# Nanobody mutants against a TetR family transcriptional regulator

Target, a TetR family transcriptional regulator from Parvibaculaceae: MTPPATAPAKAVATATRAGTPKARAPEAKQARAEALLQAAEAALVDASYHDITMLEIAKRAGLAKGTVYLYYPSKEALFLAVLMHKLDACFVAIDEGLKGDRQSADHIAKVLTGALLGPHALLSLLSLLFSQLEPGAGIDALVDFKRKLSARISDIGSTIEHSGGLKEGEGATLITRACALAIGLQQFASPPPDVIAELAIRAPELKKQPMNVEAELTDTLSDIIKARMSA

Starting nanobody, numbered sequentially along the chain: QVQLVESGGGLVQAGDSLRLSCAASGLTISTYAMGWFRQAPGREREFVASILTLGITYYGTDSVKGRFAISRDNAKNTMYLQMNSLKPEDTAVYYCAASRSAANRGSYDYWGQGTQVTVSS

Computed backbone of the complex, before any changes:
Amino acid sequence: MTPPATAPAKAVATATRAGTPKARAPEAKQARAEALLQAAEAALVDASYHDITMLEIAKRAGLAKGTVYLYYPSKEALFLAVLMHKLDACFVAIDEGLKGDRQSADHIAKVLTGALLGPHALLSLLSLLFSQLEPGAGIDALVDFKRKLSARISDIGSTIEHSGGLKEGEGATLITRACALAIGLQQFASPPPDVIAELAIRAPELKKQPMNVEAELTDTLSDIIKARMSA
Amino acid sequence: QVQLVESGGGLVQAGDSLRLSCAASGLTISTYAMGWFRQAPGREREFVASILTLGITYYGTDSVKGRFAISRDNAKNTMYLQMNSLKPEDTAVYYCAASRSAANRGSYDYWGQGTQVTVSS
Repeated sequence: MTPPATAPAKAVATATRAGTPKARAPEAKQARAEALLQAAEAALVDASYHDITMLEIAKRAGLAKGTVYLYYPSKEALFLAVLMHKLDACFVAIDEGLKGDRQSADHIAKVLTGALLGPHALLSLLSLLFSQLEPGAGIDALVDFKRKLSARISDIGSTIEHSGGLKEGEGATLITRACALAIGLQQFASPPPDVIAELAIRAPELKKQPMNVEAELTDTLSDIIKARMSA
Repeated sequence: QVQLVESGGGLVQAGDSLRLSCAASGLTISTYAMGWFRQAPGREREFVASILTLGITYYGTDSVKGRFAISRDNAKNTMYLQMNSLKPEDTAVYYCAASRSAANRGSYDYWGQGTQVTVSS
């Protein structure tokens, strides 16, 4: 939905200029909400969730700070919406990677791994879901998120089941396990930088090879899928 | 002293191809999750593609799928972005980035300076 190509303007040169008419009803509100989502997503390219402020997001979107709160009541609500957009893209990637008839367990595992680990910032937001995003988002945003997620998990679960010849319900279970495993593996692979630095000084003999999250996730998912195919 | 240097950008016509390179020094690219980002004038930087340590690839938007291909040459310690069927909307500065964690944690640890790609109609 786009505004008219031209907008009538009758303006003092300093007060108003001819430009796109402001969309008034749901279209204007949707466009600003989407601009805020895009600004928030872009901010994650430059900084971690914890360092981003609603003021910065407003500036990126070209809006006053207070205006942001008309669209998203909290930082948590905004980033819950960002997480839903990233999860939807993740699910689209899984659908696309599992097109066609039966796929091998290794292929399914690689598709799931790529969809979870490849997108920028998906896993970091997902790891904050229960500890920060849900508690801070407000009930309306939380209910909307959970409804959308439940529907998408059901759909992608069916895709996985058809692709792997798995039993009903096993696809949704597999996605849930994959998310939990990815989050846990990431934490094991990424100790806080201050801890790493202090250990290098105080106890260099405890330094060990970082865990390869991609390999561990892929291998574990492949093993799980193979076991279900054989059952 | 990690350094990522992009090259291969330039001015091309719509429908042309370009191959971008990201030469890395101070890190071994096969042990990092590597990615390409782009930023068009007046727009936010956006994710384009990533290649993980085992070679698993992921593409950020439908507009680049089937036209762009990310790859790497571990012997040359270089990542590539093959861009085919270029469109004016692909005009942007393209950046490469590296993350120590294969589980993309929401920020990349190292960034290149960018290379300009301009696609004229």

All structures and outcomes below were computed from models of the binding interface, and none was measured.

## 1. Leu54→Ile

The CDR2 mutation Leu54→Ile ranked higher than the starting design and became the parent. Both residues packed against target Glu214 and Ala215 and made a backbone hydrogen bond to Glu214. Binder Thr53 gained packing on Glu214, while binder Ile56 lost it and Asn104 lost contact with target His120. The β-branched side chain may have seated the loop better.

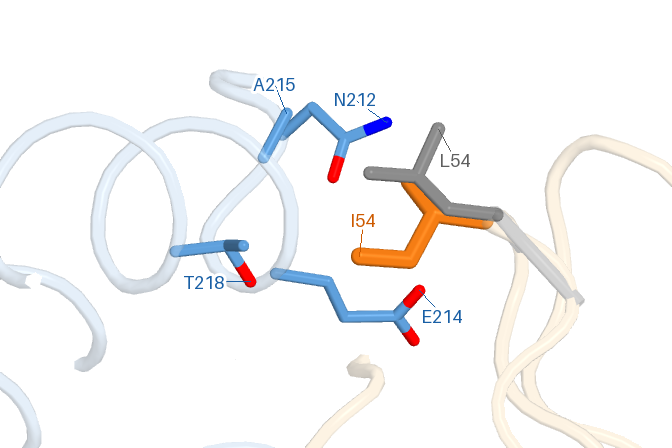
Leu54→Ile near target Asn212, Glu214, Ala215 and Thr218, with the old side chain gray, the new one orange and target residues blue. Throughout, dashed lines are the polar contacts of just the one model drawn; the text follows the consensus of the predictions, so the two can differ.

## 2. Thr53→Lys

Predicted binding was weaker with Thr53→Lys, and the parent was kept. Lysine retained the packing and backbone hydrogen bond to target Glu214, but lost threonine's side-chain hydrogen bond and formed no salt bridge in its place. New contacts from binder Asn104 to target Leu116, Leu117 and Leu123 apparently did not compensate.

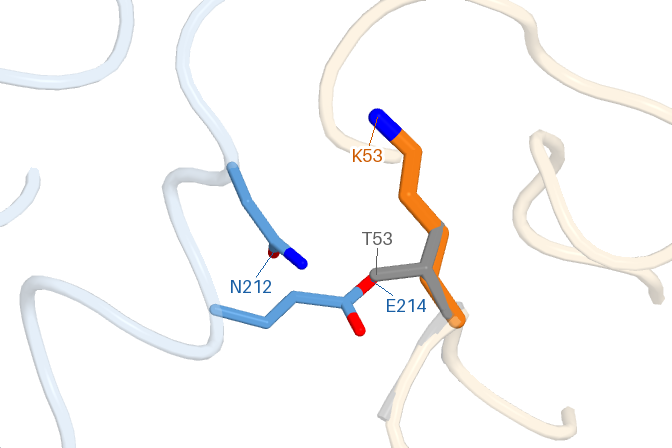
Thr53→Lys beside target Asn212 and Glu214.

## 3. Ala102→Pro, Ser107→Leu and Tyr108→Ile

Together, Ala102→Pro, Ser107→Leu and Tyr108→Ile in CDR3 far outperformed the parent in silico, and all were carried forward. Ala102 had packed on target Glu214, whereas proline made no steady contact. Position 107 moved from target Ala47 to Ser48, and position 108 stayed on His120. Proline may have stiffened the loop, but this mutant alone could not apportion the gain.

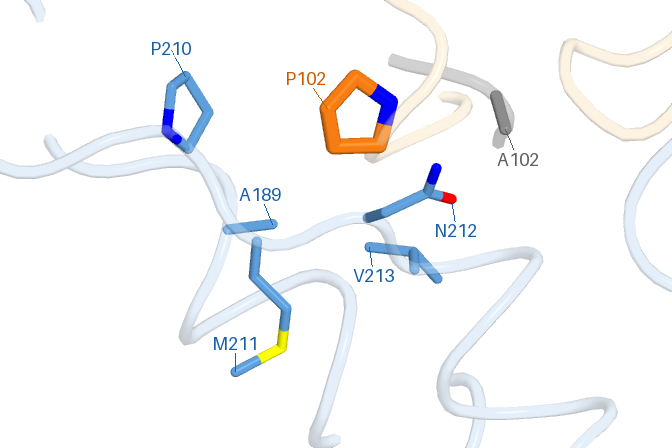
Ala102→Pro near target Ala189, Pro210, Met211, Asn212 and Val213, with the old binder laid onto the new pose.

## 4. Tyr58→Val

Tyr58→Val in CDR2 was predicted to be damaging and was dropped. Tyrosine had lain across target Ala93, Ala115, Gly118 and Pro119. Valine kept Gly118 and Pro119 and reached Gly114 but lost the alanines, while binder Leu52 gained contact with Gly118. A broad ring probably covers this surface of small residues better.

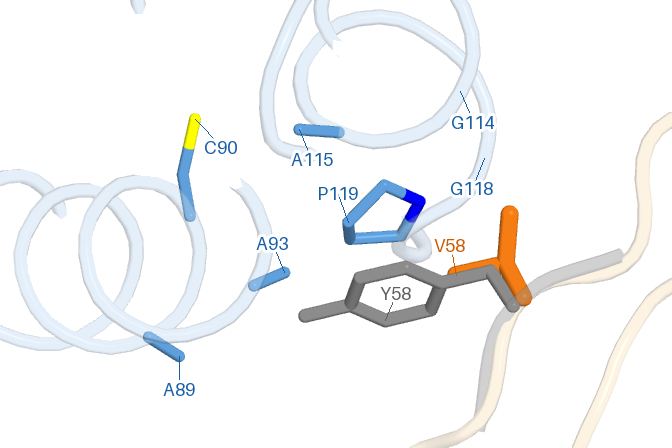
Tyr58→Val against target Ala93, Gly114, Ala115, Gly118 and Pro119.

## 5. Leu107→Met

Leu107→Met was predicted to be tolerated, ranking about level with the parent, so leucine stayed. Both side chains packed on Ser48 in a target loop, suggesting that either hydrophobic shape could serve there.

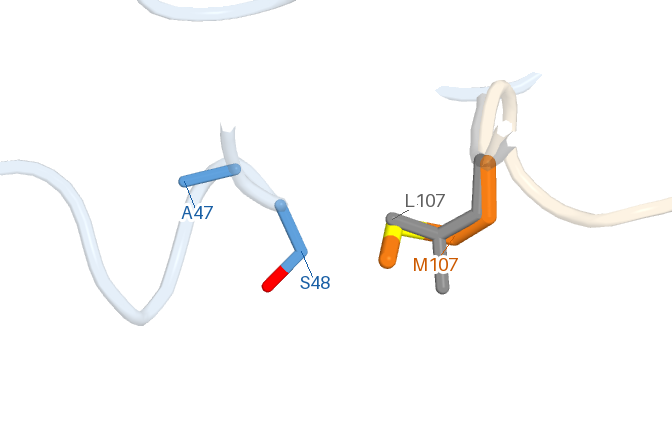
Leu107→Met beside target Ala47 and Ser48.

## 6. Ile54→Phe

With Ile54→Phe the modelled interaction became much weaker, and isoleucine was retained. Phenylalanine preserved the backbone hydrogen bond to target Glu214 and the packing on Glu214 and Ala215. However, the pose shifted and binder Thr53 no longer packed on Glu214, suggesting that the ring was too bulky for the parent's arrangement.

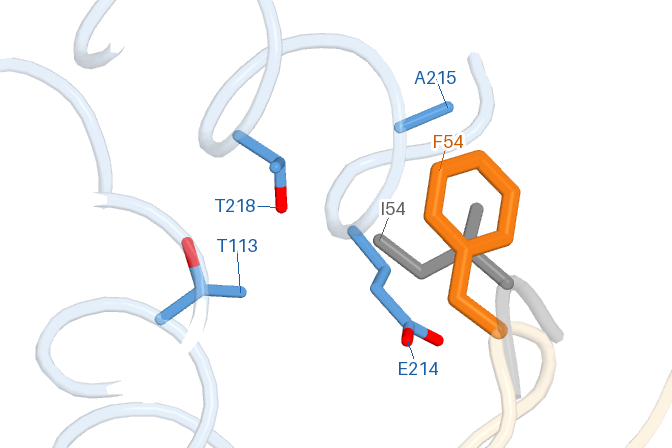
Ile54→Phe near target Thr113, Glu214, Ala215 and Thr218.

## 7. Leu52→His

The Leu52→His mutant ranked far lower and was discarded. Leucine in CDR2 had packed between target Leu117 and Glu214, whereas the mutant could not be placed reliably on the target. A flat, polar imidazole was probably a poor substitute for an aliphatic group against Leu117.

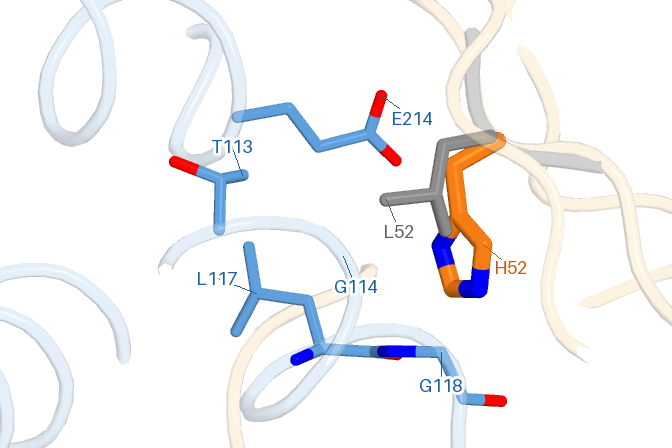
Leu52→His near target Thr113, Gly114, Leu117, Gly118 and Glu214, with the mutant laid onto the parent's pose.

## 8. Thr53→Tyr, Arg100→Phe and Ser101→Leu

Combining Thr53→Tyr, Arg100→Phe and Ser101→Leu was predicted to be highly damaging, and none was kept. The model gave no dependable binding arrangement. Thr53 had hydrogen-bonded to target Glu214, while Arg100 and Ser101 in CDR3 had made no steady target contact. Losing the threonine was a plausible cause, but the CDR3 changes could also have distorted their loop.

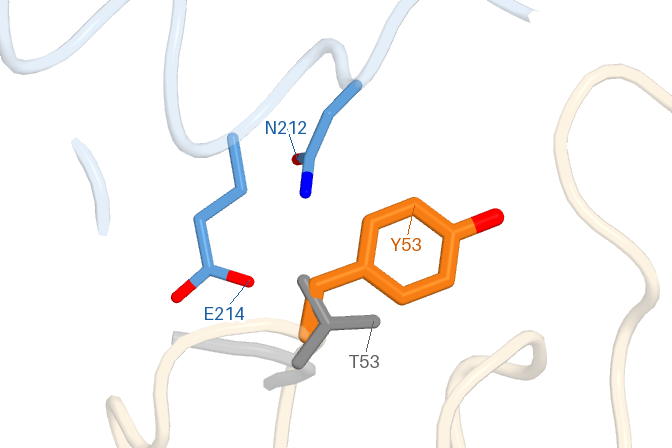
Thr53→Tyr beside target Asn212 and Glu214.

## 9. Ile108→Tyr

The reversion Ile108→Tyr greatly underperformed in silico, leaving the parent unchanged. Both residues packed on target His120, and the only gain was packing of binder Glu44 on target Arg60, so the contacts did not explain the decline. This mutant did isolate position 108, suggesting that isoleucine had contributed to the gain in mutant 3.

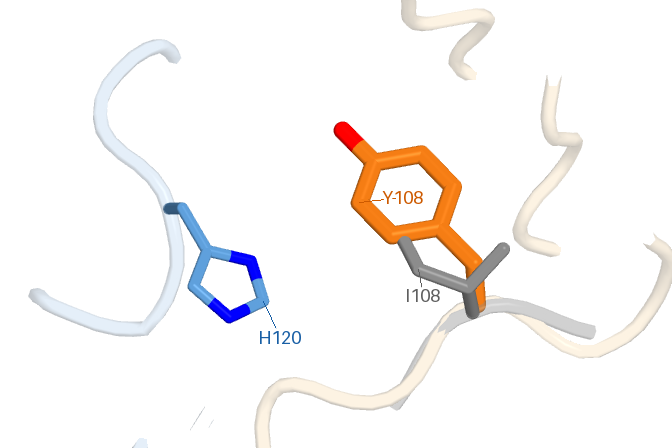
Ile108→Tyr against target His120.

## 10. Ile54→Leu, Pro102→Ala and Ile108→Tyr

Reverting Ile54→Leu, Pro102→Ala and Ile108→Tyr together made predicted binding much weaker, so the parent stood. Positions 54 and 108 kept their partners, and Ala102 only grazed target Leu117. Binder Phe37, Thr53 and Tyr58 lost packing on target His120, Glu214 and Ala115, respectively. Because Ile108→Tyr alone had caused a large decline, proline's contribution remained unresolved.

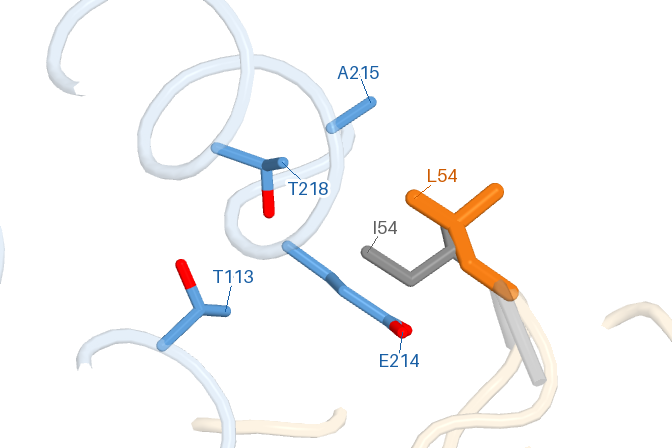
Ile54→Leu near target Thr113, Glu214, Ala215 and Thr218.

## 11. Ile54→Asp

Ile54→Asp ranked far below the parent and was set aside. Isoleucine had rested on target Glu214 and Ala215, but with aspartate the position of the nanobody became uncertain. The mutation probably both removed hydrophobic packing and brought a repulsive negative charge next to Glu214.

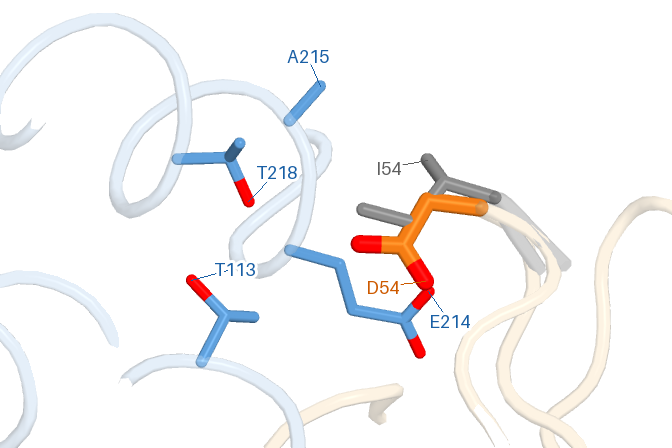
Ile54→Asp near target Thr113, Glu214, Ala215 and Thr218, with the mutant laid onto the parent's pose.

## 12. Gly106→Gln

The modelled interaction weakened with Gly106→Gln, and glycine was kept. This CDR3 residue had lightly touched target Leu44, His120, Ala121 and Ser124, whereas glutamine made no lasting contact. The pose shifted, bringing binder Lys65 against target Glu96. The loop may need glycine's small size or backbone freedom to approach the target here.

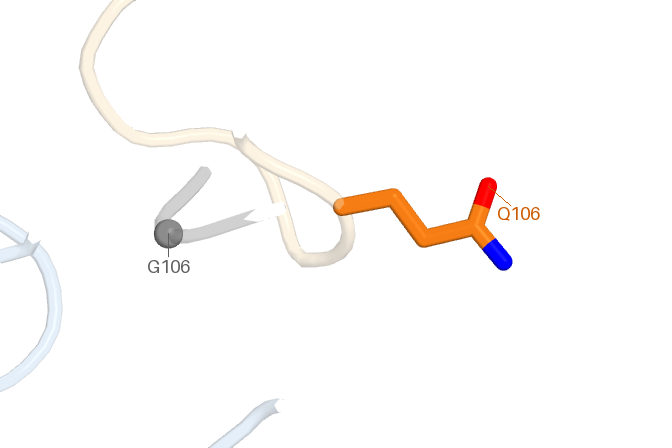
Gly106→Gln, with the old binder laid onto the new pose and no target residue close enough to be drawn.

## 13. Ile56→Leu

Ile56→Leu in CDR2 left predicted binding essentially unchanged and was not adopted. Leucine kept isoleucine's packing on target Lys110 and Thr113 and added Gly114. This stretch of helix seemed to accept either branching pattern, with no evident benefit from the extra contact.

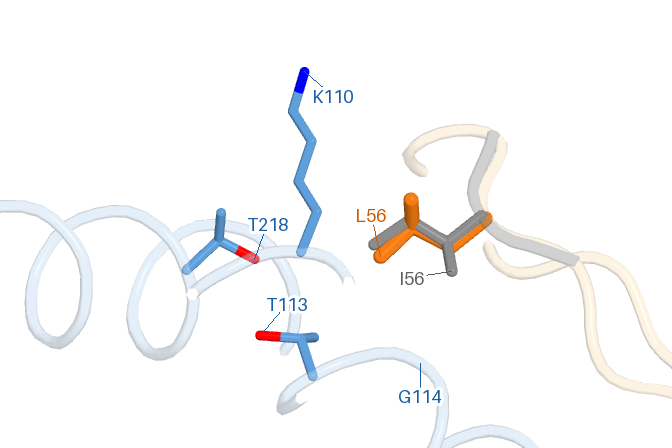
Ile56→Leu against target Lys110, Thr113, Gly114 and Thr218.

## 14. Leu52→Ile

The Leu52→Ile mutant fell far behind the parent in silico and was dropped. Leucine's packing on target Leu117 and Glu214 gave way to a complex that could not be modelled with confidence. Since both histidine and an equally hydrophobic isomer fared badly, the site probably depended on leucine's particular shape.

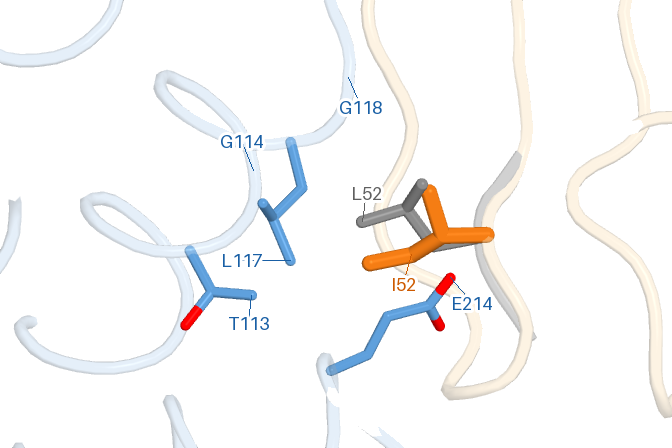
Leu52→Ile near target Thr113, Gly114, Leu117, Gly118 and Glu214, with the mutant laid onto the parent's pose.

## 15. Tyr58→Arg

Tyr58→Arg was predicted to be severely damaging, and tyrosine remained. No reliable pose emerged to replace the one in which the ring covered target Ala93, Ala115, Gly118 and Pro119. A flexible, charged side chain was probably ill suited to this nonpolar patch. Together with the valine mutant, this pointed to a need for a broad, uncharged group.

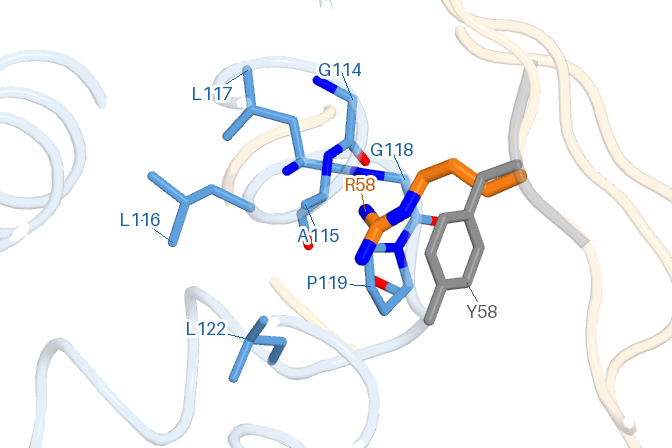
Tyr58→Arg near target Gly114, Ala115, Gly118 and Pro119, with the mutant laid onto the parent's pose.

## 16. Arg105→Ser

Arg105→Ser in CDR3 ranked about the same as the parent and was not carried forward. Arginine had only brushed target Ser124, Gln186 and Ser190. Serine made a backbone hydrogen bond to Ser124, while binder Ala103 lost its packing on Gln186. These changes may have offset each other, and the arginine side chain appeared dispensable.

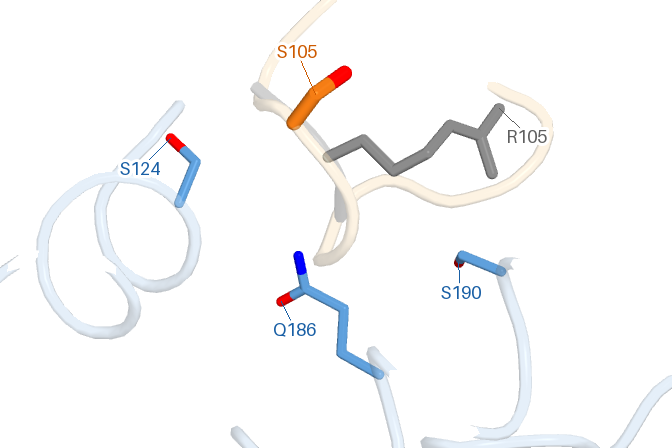
Arg105→Ser near target Ser124, Gln186 and Ser190.

## 17. Ala103→Gly

Ala103→Gly in CDR3 was predicted to be advantageous and was adopted. Alanine had packed on target Gln186, whereas glycine made a backbone hydrogen bond to it, accompanied by a shift in pose. Removing the methyl group may have let the backbone turn toward the glutamine.

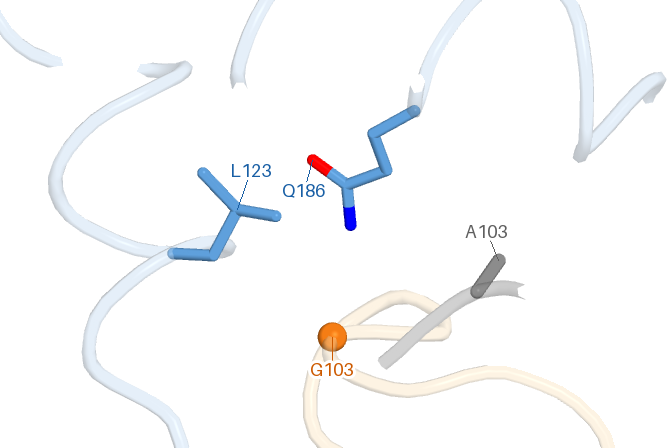
Ala103→Gly near target Leu123 and Gln186, with the old binder laid onto the new pose.

## Final design and target preferences

Mutant 17 was the best design overall, ranking far above the start with a confidently predicted interface. It carried Leu54→Ile, Ala102→Pro, Ala103→Gly, Ser107→Leu and Tyr108→Ile.

Final sequence: QVQLVESGGGLVQAGDSLRLSCAASGLTISTYAMGWFRQAPGREREFVASILTIGITYYGTDSVKGRFAISRDNAKNTMYLQMNSLKPEDTAVYYCAASRSPGNRGLIDYWGQGTQVTVSS

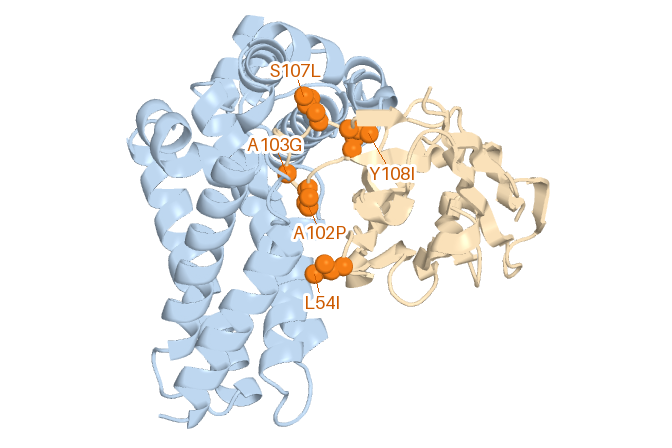
The final complex, with the target pale blue, the binder pale orange and side chains that differ from the start as orange spheres.

Framework residues, which were never varied, formed part of the final interface. Binder Phe37, Arg45 and Trp111 packed on target Val45, and Phe37 and Phe47 on His120. Binder Glu44 and Lys65 formed salt bridges with target Arg60 and Glu96, respectively, although binder Asp62 placed a like charge near Glu96.

In CDR2, the predictions favored a close fit around target Glu214, with leucine at 52, a hydrogen-bonding threonine at 53 and a compact, β-branched isoleucine at 54. They also favored tyrosine's broad ring at 58, over target Ala93, Ala115, Gly118 and Pro119. Position 56 accepted isoleucine or leucine.

In CDR3, they favored glycine at 103 and 106, whose backbones hydrogen-bonded to target Gln186 and His120, respectively, and isoleucine at 108 against His120. Pro102 finally packed on target Leu117 and Glu214, but its benefit was never isolated. Position 105 accepted arginine or serine, and 107 leucine or methionine.

The predictions argued against even a conservative change at 52, lysine at 53, an aromatic or acidic residue at 54, a small or charged residue at 58, glutamine at 106 and tyrosine at 108.